The target is a CENP-V/GFA domain-containing protein from an unclassified Rhodanobacter.

Target sequence: MTYLGSCLCGRVQFKAEGPAIDVHYCHCRMCQRATGSAFAILAWFDLGDVLWTHGRPKILRSSSTAQRGFCADCGTPLLLHYDGEHRLGLMVGTFERAADLVPLRHASLESRLPWTDISENADKDFIQPAAAVIAGSMSDTCCRLPGPQPTSSEIS

Starting nanobody, numbered sequentially along the chain: QVQLVESGGGLVQAGGSLTLSCVASGRTSKIVTMGWFRQAPGKEREFVAAIILVIDSTNYADSVKGRFTISRDDAKNTVYLQMNSLKPEETAVYYCAAQYSPKGITLPEKYLYWGQGTQVTVSS

Computed backbone of the complex, before any changes:
Amino acid sequence: MTYLGSCLCGRVQFKAEGPAIDVHYCHCRMCQRATGSAFAILAWFDLGDVLWTHGRPKILRSSSTAQRGFCADCGTPLLLHYDGEHRLGLMVGTFERAADLVPLRHASLESRLPWTDISENADKDFIQPAAAVIAGSMSDTCCRLPGPQPTSSEIS
Amino acid sequence: QVQLVESGGGLVQAGGSLTLSCVASGRTSKIVTMGWFRQAPGKEREFVAAIILVIDSTNYADSVKGRFTISRDDAKNTVYLQMNSLKPEETAVYYCAAQYSPKGITLPEKYLYWGQGTQVTVSS
Repeated sequence: MTYLGSCLCGRVQFKAEGPAIDVHYCHCRMCQRATGSAFAILAWFDLGDVLWTHGRPKILRSSSTAQRGFCADCGTPLLLHYDGEHRLGLMVGTFERAADLVPLRHASLESRLPWTDISENADKDFIQPAAAVIAGSMSDTCCRLPGPQPTSSEIS
Repeated sequence: QVQLVESGGGLVQAGGSLTLSCVASGRTSKIVTMGWFRQAPGKEREFVAAIILVIDSTNYADSVKGRFTISRDDAKNTVYLQMNSLKPEETAVYYCAAQYSPKGITLPEKYLYWGQGTQVTVSS
């Protein structure tokens, strides 16, 4: 299945070949700040399954281990990538059919804003902060997909 | 199957510049990482630069940082290596390579597809 998406202004457009590997909420402070929202909702795809069909996001380094992309013209947050990870996180709100990407779990509930209602149909994860993370990111564990995770040797 | 074809090599004086091109053809949609490597006579193939295509994440060997720039053109399925301030010790055959993973980008054994190489000669 092929998913289509874009930024608000349409200058960055993409396709992602599904199904998504995982779809989840992220309550970590980096995702809150990157989106300007109470949380992000991310859909994960293999890097080789995503193509920019128009324009490209501007990429910036958000921590020692993570990069984020956004539309340089309208500011829409689009992607999150951890160094060495074969998967790319795309913001669910940028998809044409966002309702088809149902989040099945929560990440980083320790940072959840207390006045948010949380879907009871999603699994809950808690992630401990990594020591000495630049810019306060918990990137090695925040927004990670369930199942086998890259070890430190695979990342380096 | 992916084919990679380098071009743009040649003879240049020390301090000069060259731009190498690598055109990818075939089943290129699954390629994650493109890299440049070089091999001087009698030496092992060494990492020069790489780019993770979807996120424009670049990495350079310490010896070329600030002088070499890797870039891409999606419409042409092409990756470039701009080489400035070239030194005689950078004389080598330069190879373009591709892999399906963002890991091990400096390791030649992780790359599945290789071009035939283009000669760069930097005279003193």

Every structure and every change in binding we discuss is a computed prediction, not a measurement.

## Candidate 1: P102R

We begin in the binder's CDR3, where Pro102 rests against the target's Leu47, Gly84 and His86. The substitution is P102R. This variant is predicted to engage the target far less strongly than the starting design, which remains our template. It has no reliable placement on the target, so we have no new contacts to read. A long, charged arginine probably fits poorly where a compact ring sat.

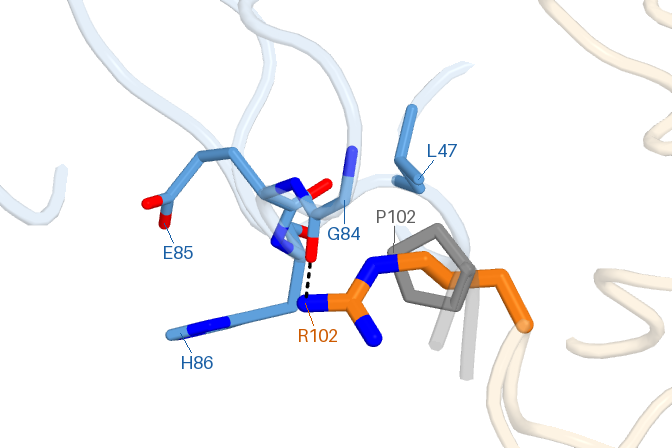
P102R beside the target's Leu47, Gly84, Glu85 and His86, with the old side chain gray, the new one orange and target residues blue. Only one of the repeated predictions is pictured each time, with dashes for its possible hydrogen bonds; the description keeps to bonds found in a majority of the models.

## Candidate 2: S57R

In CDR2, the binder's Ser57 makes a hydrogen bond to the target's Gln67, and we try S57R. The predicted consequence is weakened binding, so the template stays. The arginine lies against the target's Asp83 and forms a salt bridge with it, while the binder's Val54 picks up the target's Leu88. But the Gln67 bond is gone, and the new positive charge sits near the target's Arg61. Those costs seem to outweigh the gains.

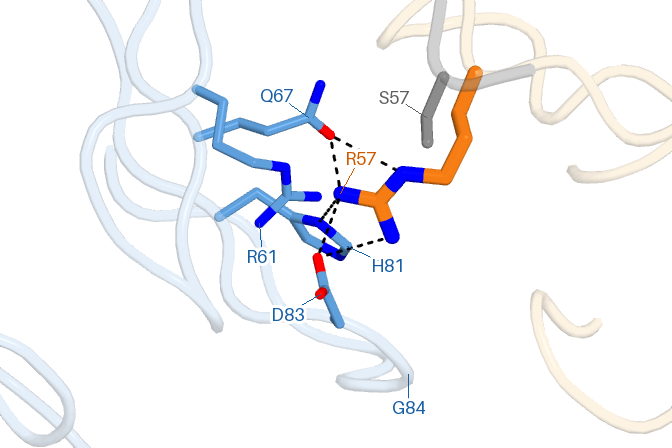
S57R with the target's Arg61, Gln67 and Asp83.

## Candidate 3: K30T

Over in CDR1, the binder's Lys30 forms a salt bridge with the target's Asp49. For K30T, the computed call is much worse, and we keep the template. No dependable arrangement of the complex emerges. Threonine is short and neutral and cannot make that salt bridge, which suggests that the charge pair helps to hold the binder in place.

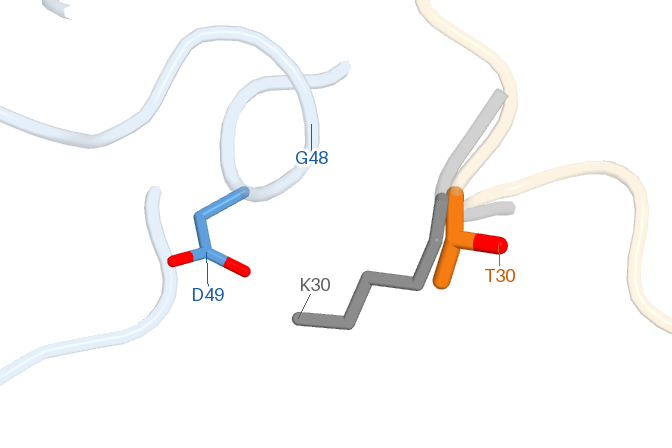
K30T, laid onto the template's pose, with the target's Gly48 and Asp49.

## Candidate 4: D56Y

The binder's Asp56, in CDR2, forms a salt bridge with the target's Arg56, which happens to share its number. The D56Y variant is predicted to engage the target more strongly than the template, and it becomes the new template.

The tyrosine lies against the target's Trp52, Arg56 and Pro57. Elsewhere in the binder, Val54 gains the target's Leu88, Ser57 loses its bond to Gln67, and framework Arg72 no longer has the target's like-charged Arg56 close by. Why might giving up a salt bridge pay? An aromatic ring can cover both tryptophan and the flat end of arginine, and that broad contact may be worth more than an exposed charge pair.

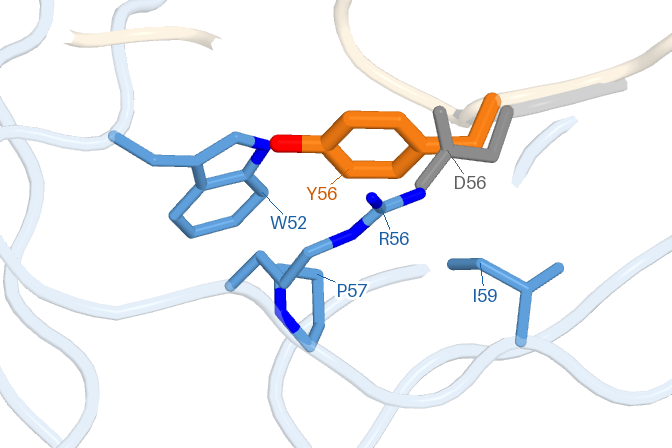
D56Y with the target's Trp52, Arg56 and Pro57.

## Candidate 5: P102Y

Back in CDR3, P102Y replaces the binder's proline, which sits against the target's Leu47, Gly84 and His86. The expected consequence is greatly weakened binding, and the template is unchanged. The variant cannot be positioned on the target with any certainty. Tyrosine and arginine differ in chemistry but are both large, so limited room is a plausible explanation for both results.

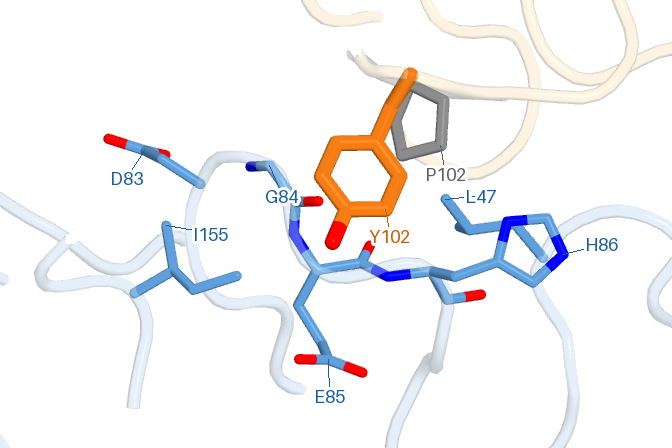
P102Y, laid onto the template's pose, with the target's Leu47, Gly84, Glu85 and His86.

## Candidate 6: P102S

Now P102S puts a small polar residue in place of that same proline, next to the target's Leu47, Gly84 and His86. The predicted call is worse, so proline stays. Serine only grazes the target's Leu47, Glu85 and His86. The binder's Tyr56 also loses the target's Trp52, and its Lys103 loses Gly84. Fitting into the space is apparently not enough; the side chain may also have to fill it.

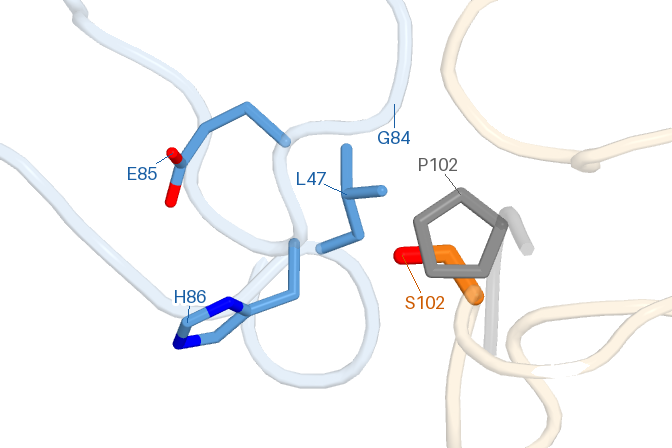
P102S with the target's Leu47, Gly84, Glu85 and His86.

## Candidate 7: Y100F

The binder's Tyr100, also in CDR3, just brushes the target's His86, and Y100F removes its hydroxyl. This variant is predicted to engage the target about as strongly as the template, which we retain. Phenylalanine makes no persistent contact with the target, and the binder's Ile55 loses the target's Leu79. The hydroxyl seems to contribute little out here at the edge of the interface.

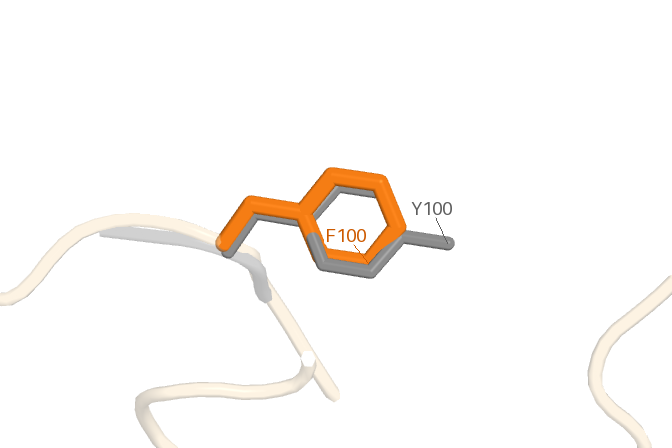
Y100F, with no target residue close enough to be drawn.

## Candidate 8: V32P

In CDR1, the binder's Val32 leans on the target's Leu47. The modelled consequence of V32P is weakened binding, and we keep valine. Proline still contacts Leu47, and the binder's Pro102 even gains the target's Glu85, so the contacts do not explain the result. One possibility is that proline, which restricts the backbone and has no amide hydrogen, disturbs the loop.

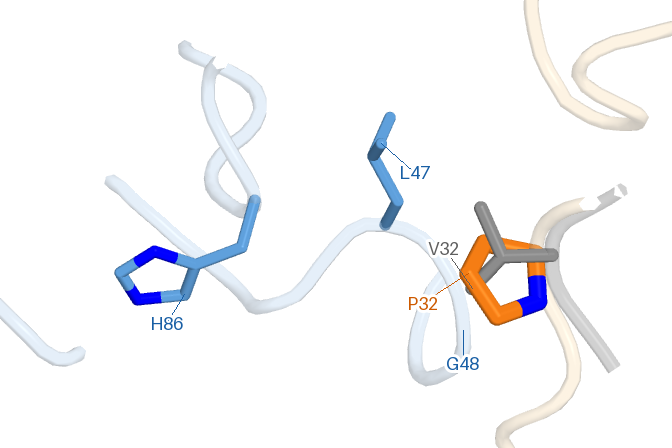
V32P with the target's Leu47, Gly48 and His86.

## Candidate 9: I55R

The binder's Ile55, in CDR2, nestles against the target's Leu79 and His81. For I55R, the computed call is much worse, so the template stands. The prediction offers no trustworthy binding position. Isoleucine presents a compact hydrocarbon surface to these strand residues, and a longer side chain whose charge needs water or a partner is probably hard to accommodate there.

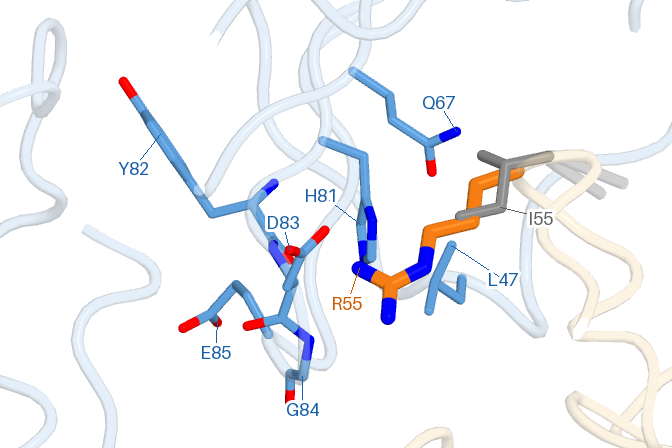
I55R, laid onto the template's pose, with target residues including Gln67, His81 and Asp83.

## Candidate 10: P102N

We return to the binder's Pro102, in contact with the target's Leu47, Gly84 and His86, with P102N. This variant is predicted to engage the target more strongly than the template and takes its place, so we now carry D56Y+P102N.

Asparagine keeps the contact with Leu47 and adds a hydrogen bond to the backbone of the target's Glu85. The binder's Lys103 trades its close packing with the target's Gly84 for a hydrogen bond to that residue's backbone, while Ile55 loses the target's Leu79. Asparagine seems to be the right length: it reaches further than serine, lacks the bulk of arginine or tyrosine, and offers an amide to the target's loop.

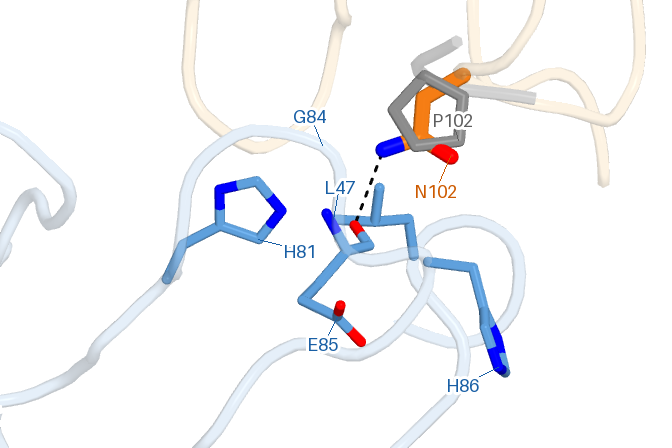
P102N with the target's Leu47, Gly84, Glu85 and His86.

## Candidate 11: V32W

V32W enlarges the binder's Val32, whose partner is the target's Leu47. The predicted consequence is greatly weakened binding, and the template stays. No convincing complex is found. Tryptophan is hydrophobic, like valine, but its double ring probably crowds this spot. Taken with the proline result, this suggests that shape matters here as well as a liking for leucine.

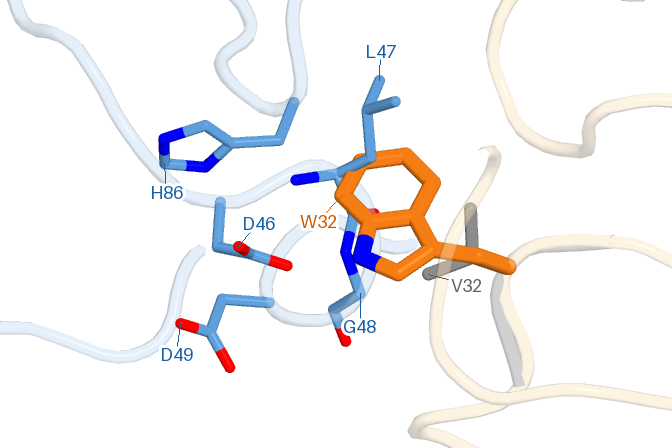
V32W, laid onto the template's pose, with the target's Leu47, Asp49 and His86.

## Candidate 12: Y56D

In the current template, the binder's Tyr56 lies against the target's Trp52 and Arg56. Y56D restores the original aspartate, now alongside Asn102. The predicted call is worse, and we keep tyrosine.

The salt bridge to the target's Arg56 returns, as does a backbone hydrogen bond from the binder's Leu53 to that arginine. But this position no longer touches Trp52, and the binder's Arg72 again presses against the like-charged Arg56. The preference for tyrosine thus holds with either proline or asparagine at 102, probably for the same reasons.

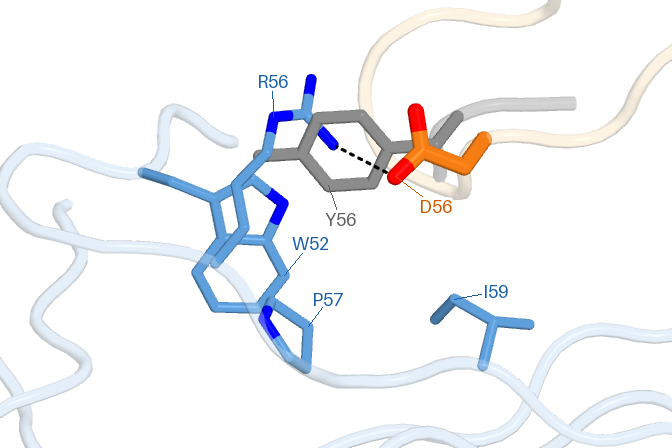
Y56D with the target's Trp52, Arg56 and Pro57.

## Candidate 13: V54F

The binder's Val54, in CDR2, sits among the target's Leu47, Val50, Trp52 and Leu88, with a backbone hydrogen bond to Trp52. The V54F variant is predicted to engage the target far less strongly than the template, so valine stays. Where the variant would sit is left unresolved. Valine likely fills this hydrophobic pocket already, and a phenyl ring could push the loop out, taking the backbone bond with it.

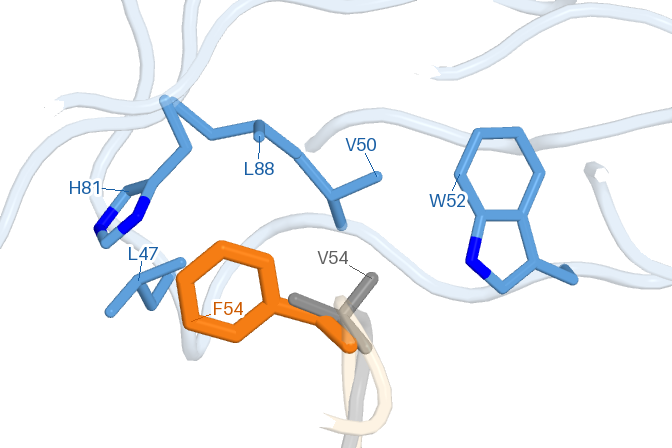
V54F, laid onto the template's pose, with the target's Leu47, Val50, Trp52 and Leu88.

## Candidate 14: N102G

The binder's Asn102 touches the target's Leu47 and bonds to the backbone of Glu85; N102G removes the side chain. The expected consequence is greatly weakened binding, and the template is unchanged.

Glycine holds no lasting contact with the target, and the binder's Lys103 loses its bond to the target's Gly84. New contacts do appear, with the binder's Ile52, Ile55 and Lys103 meeting the target's Leu47, Leu79 and His86 respectively, but they evidently do not compensate. As with serine, too little side chain is the likely problem, and glycine may also loosen the loop.

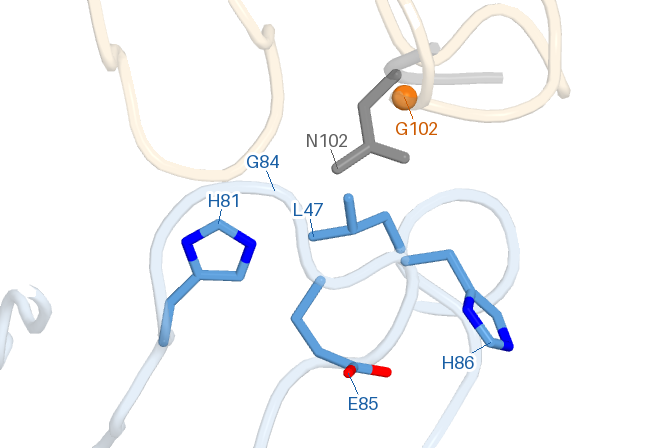
N102G with the target's Leu47, Gly84, Glu85 and His86.

## Candidate 15: K30R

K30R keeps the positive charge of the binder's Lys30, the salt-bridge partner of the target's Asp49. The computed call is worse, so lysine remains. Arginine still makes the salt bridge, and the binder's Tyr56 regains the target's Pro57, so the contacts give no clear explanation. Since threonine costs much more, charge probably matters most, with lysine's slimmer tip perhaps fitting better.

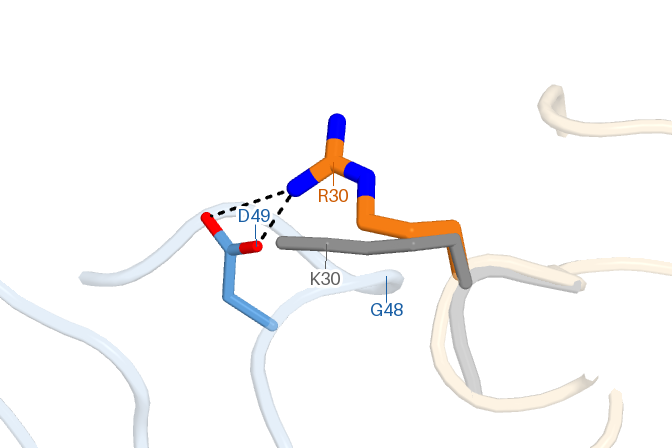
K30R with the target's Gly48 and Asp49.

## Candidate 16: Y56K

Y56K replaces the binder's Tyr56, which covers the target's Trp52 and Arg56. This variant is predicted to engage the target far less strongly than the template, and we keep tyrosine. It settles into no credible position. Lysine gives up the ring and would bring a positive charge toward the target's Arg56. That fits the order we see here: aromatic first, then the complementary charge, with the like charge last.

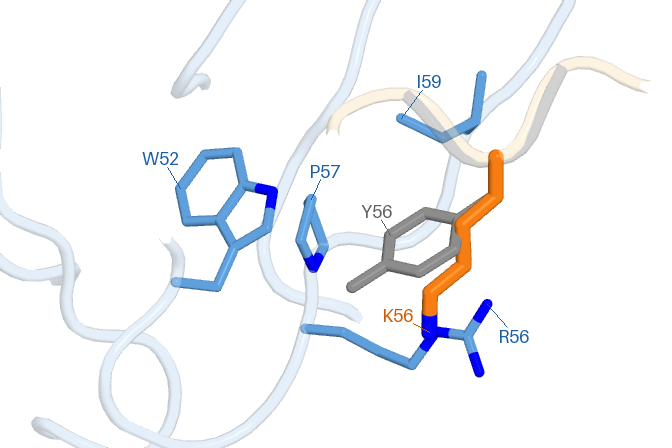
Y56K, laid onto the template's pose, with the target's Trp52, Arg56 and Pro57.

## What this target wants

The best design overall carries D56Y+P102N. It is predicted to bind better than the starting nanobody, with moderate confidence in the modelled interface.

Its sequence: QVQLVESGGGLVQAGGSLTLSCVASGRTSKIVTMGWFRQAPGKEREFVAAIILVIYSTNYADSVKGRFTISRDDAKNTVYLQMNSLKPEETAVYYCAAQYSNKGITLPEKYLYWGQGTQVTVSS

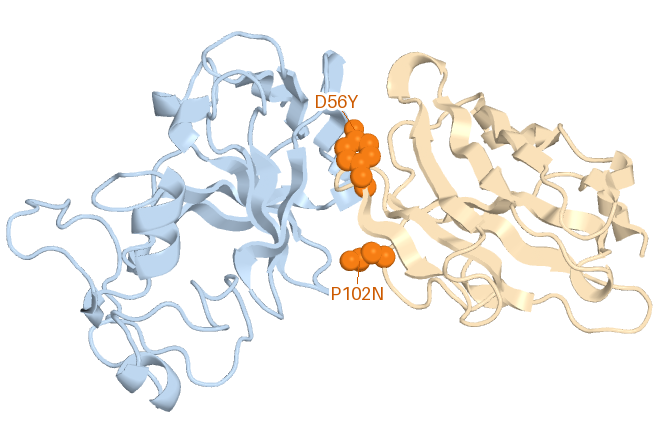
The final complex, with the target pale blue, the binder pale orange and the side chains changed by D56Y+P102N as orange spheres.

The predictions favor compact hydrophobic side chains at the center of the binder's interface: Val54 in the pocket formed by the target's Leu47, Val50, Trp52 and Leu88, Val32 against Leu47, and Ile55 against His81. Around that core, they favor the binder's aromatic Tyr56 over the target's Trp52 and Arg56, and its Lys30 opposite Asp49. In CDR3 they favor a medium-sized asparagine at 102, which touches Leu47 and, with Lys103, hydrogen-bonds to the target's backbone at Glu85 and Gly84. The hydroxyl of the binder's Tyr100 appears dispensable.

What do they disfavor in the binder? Large side chains at 32, 54 and 102, very small ones at 102, proline at 32, positive charges at 55, 56 and 57, and either threonine or arginine at 30. On this target, the predictions reward a close match of size and shape, and a salt bridge alone does not ensure a gain.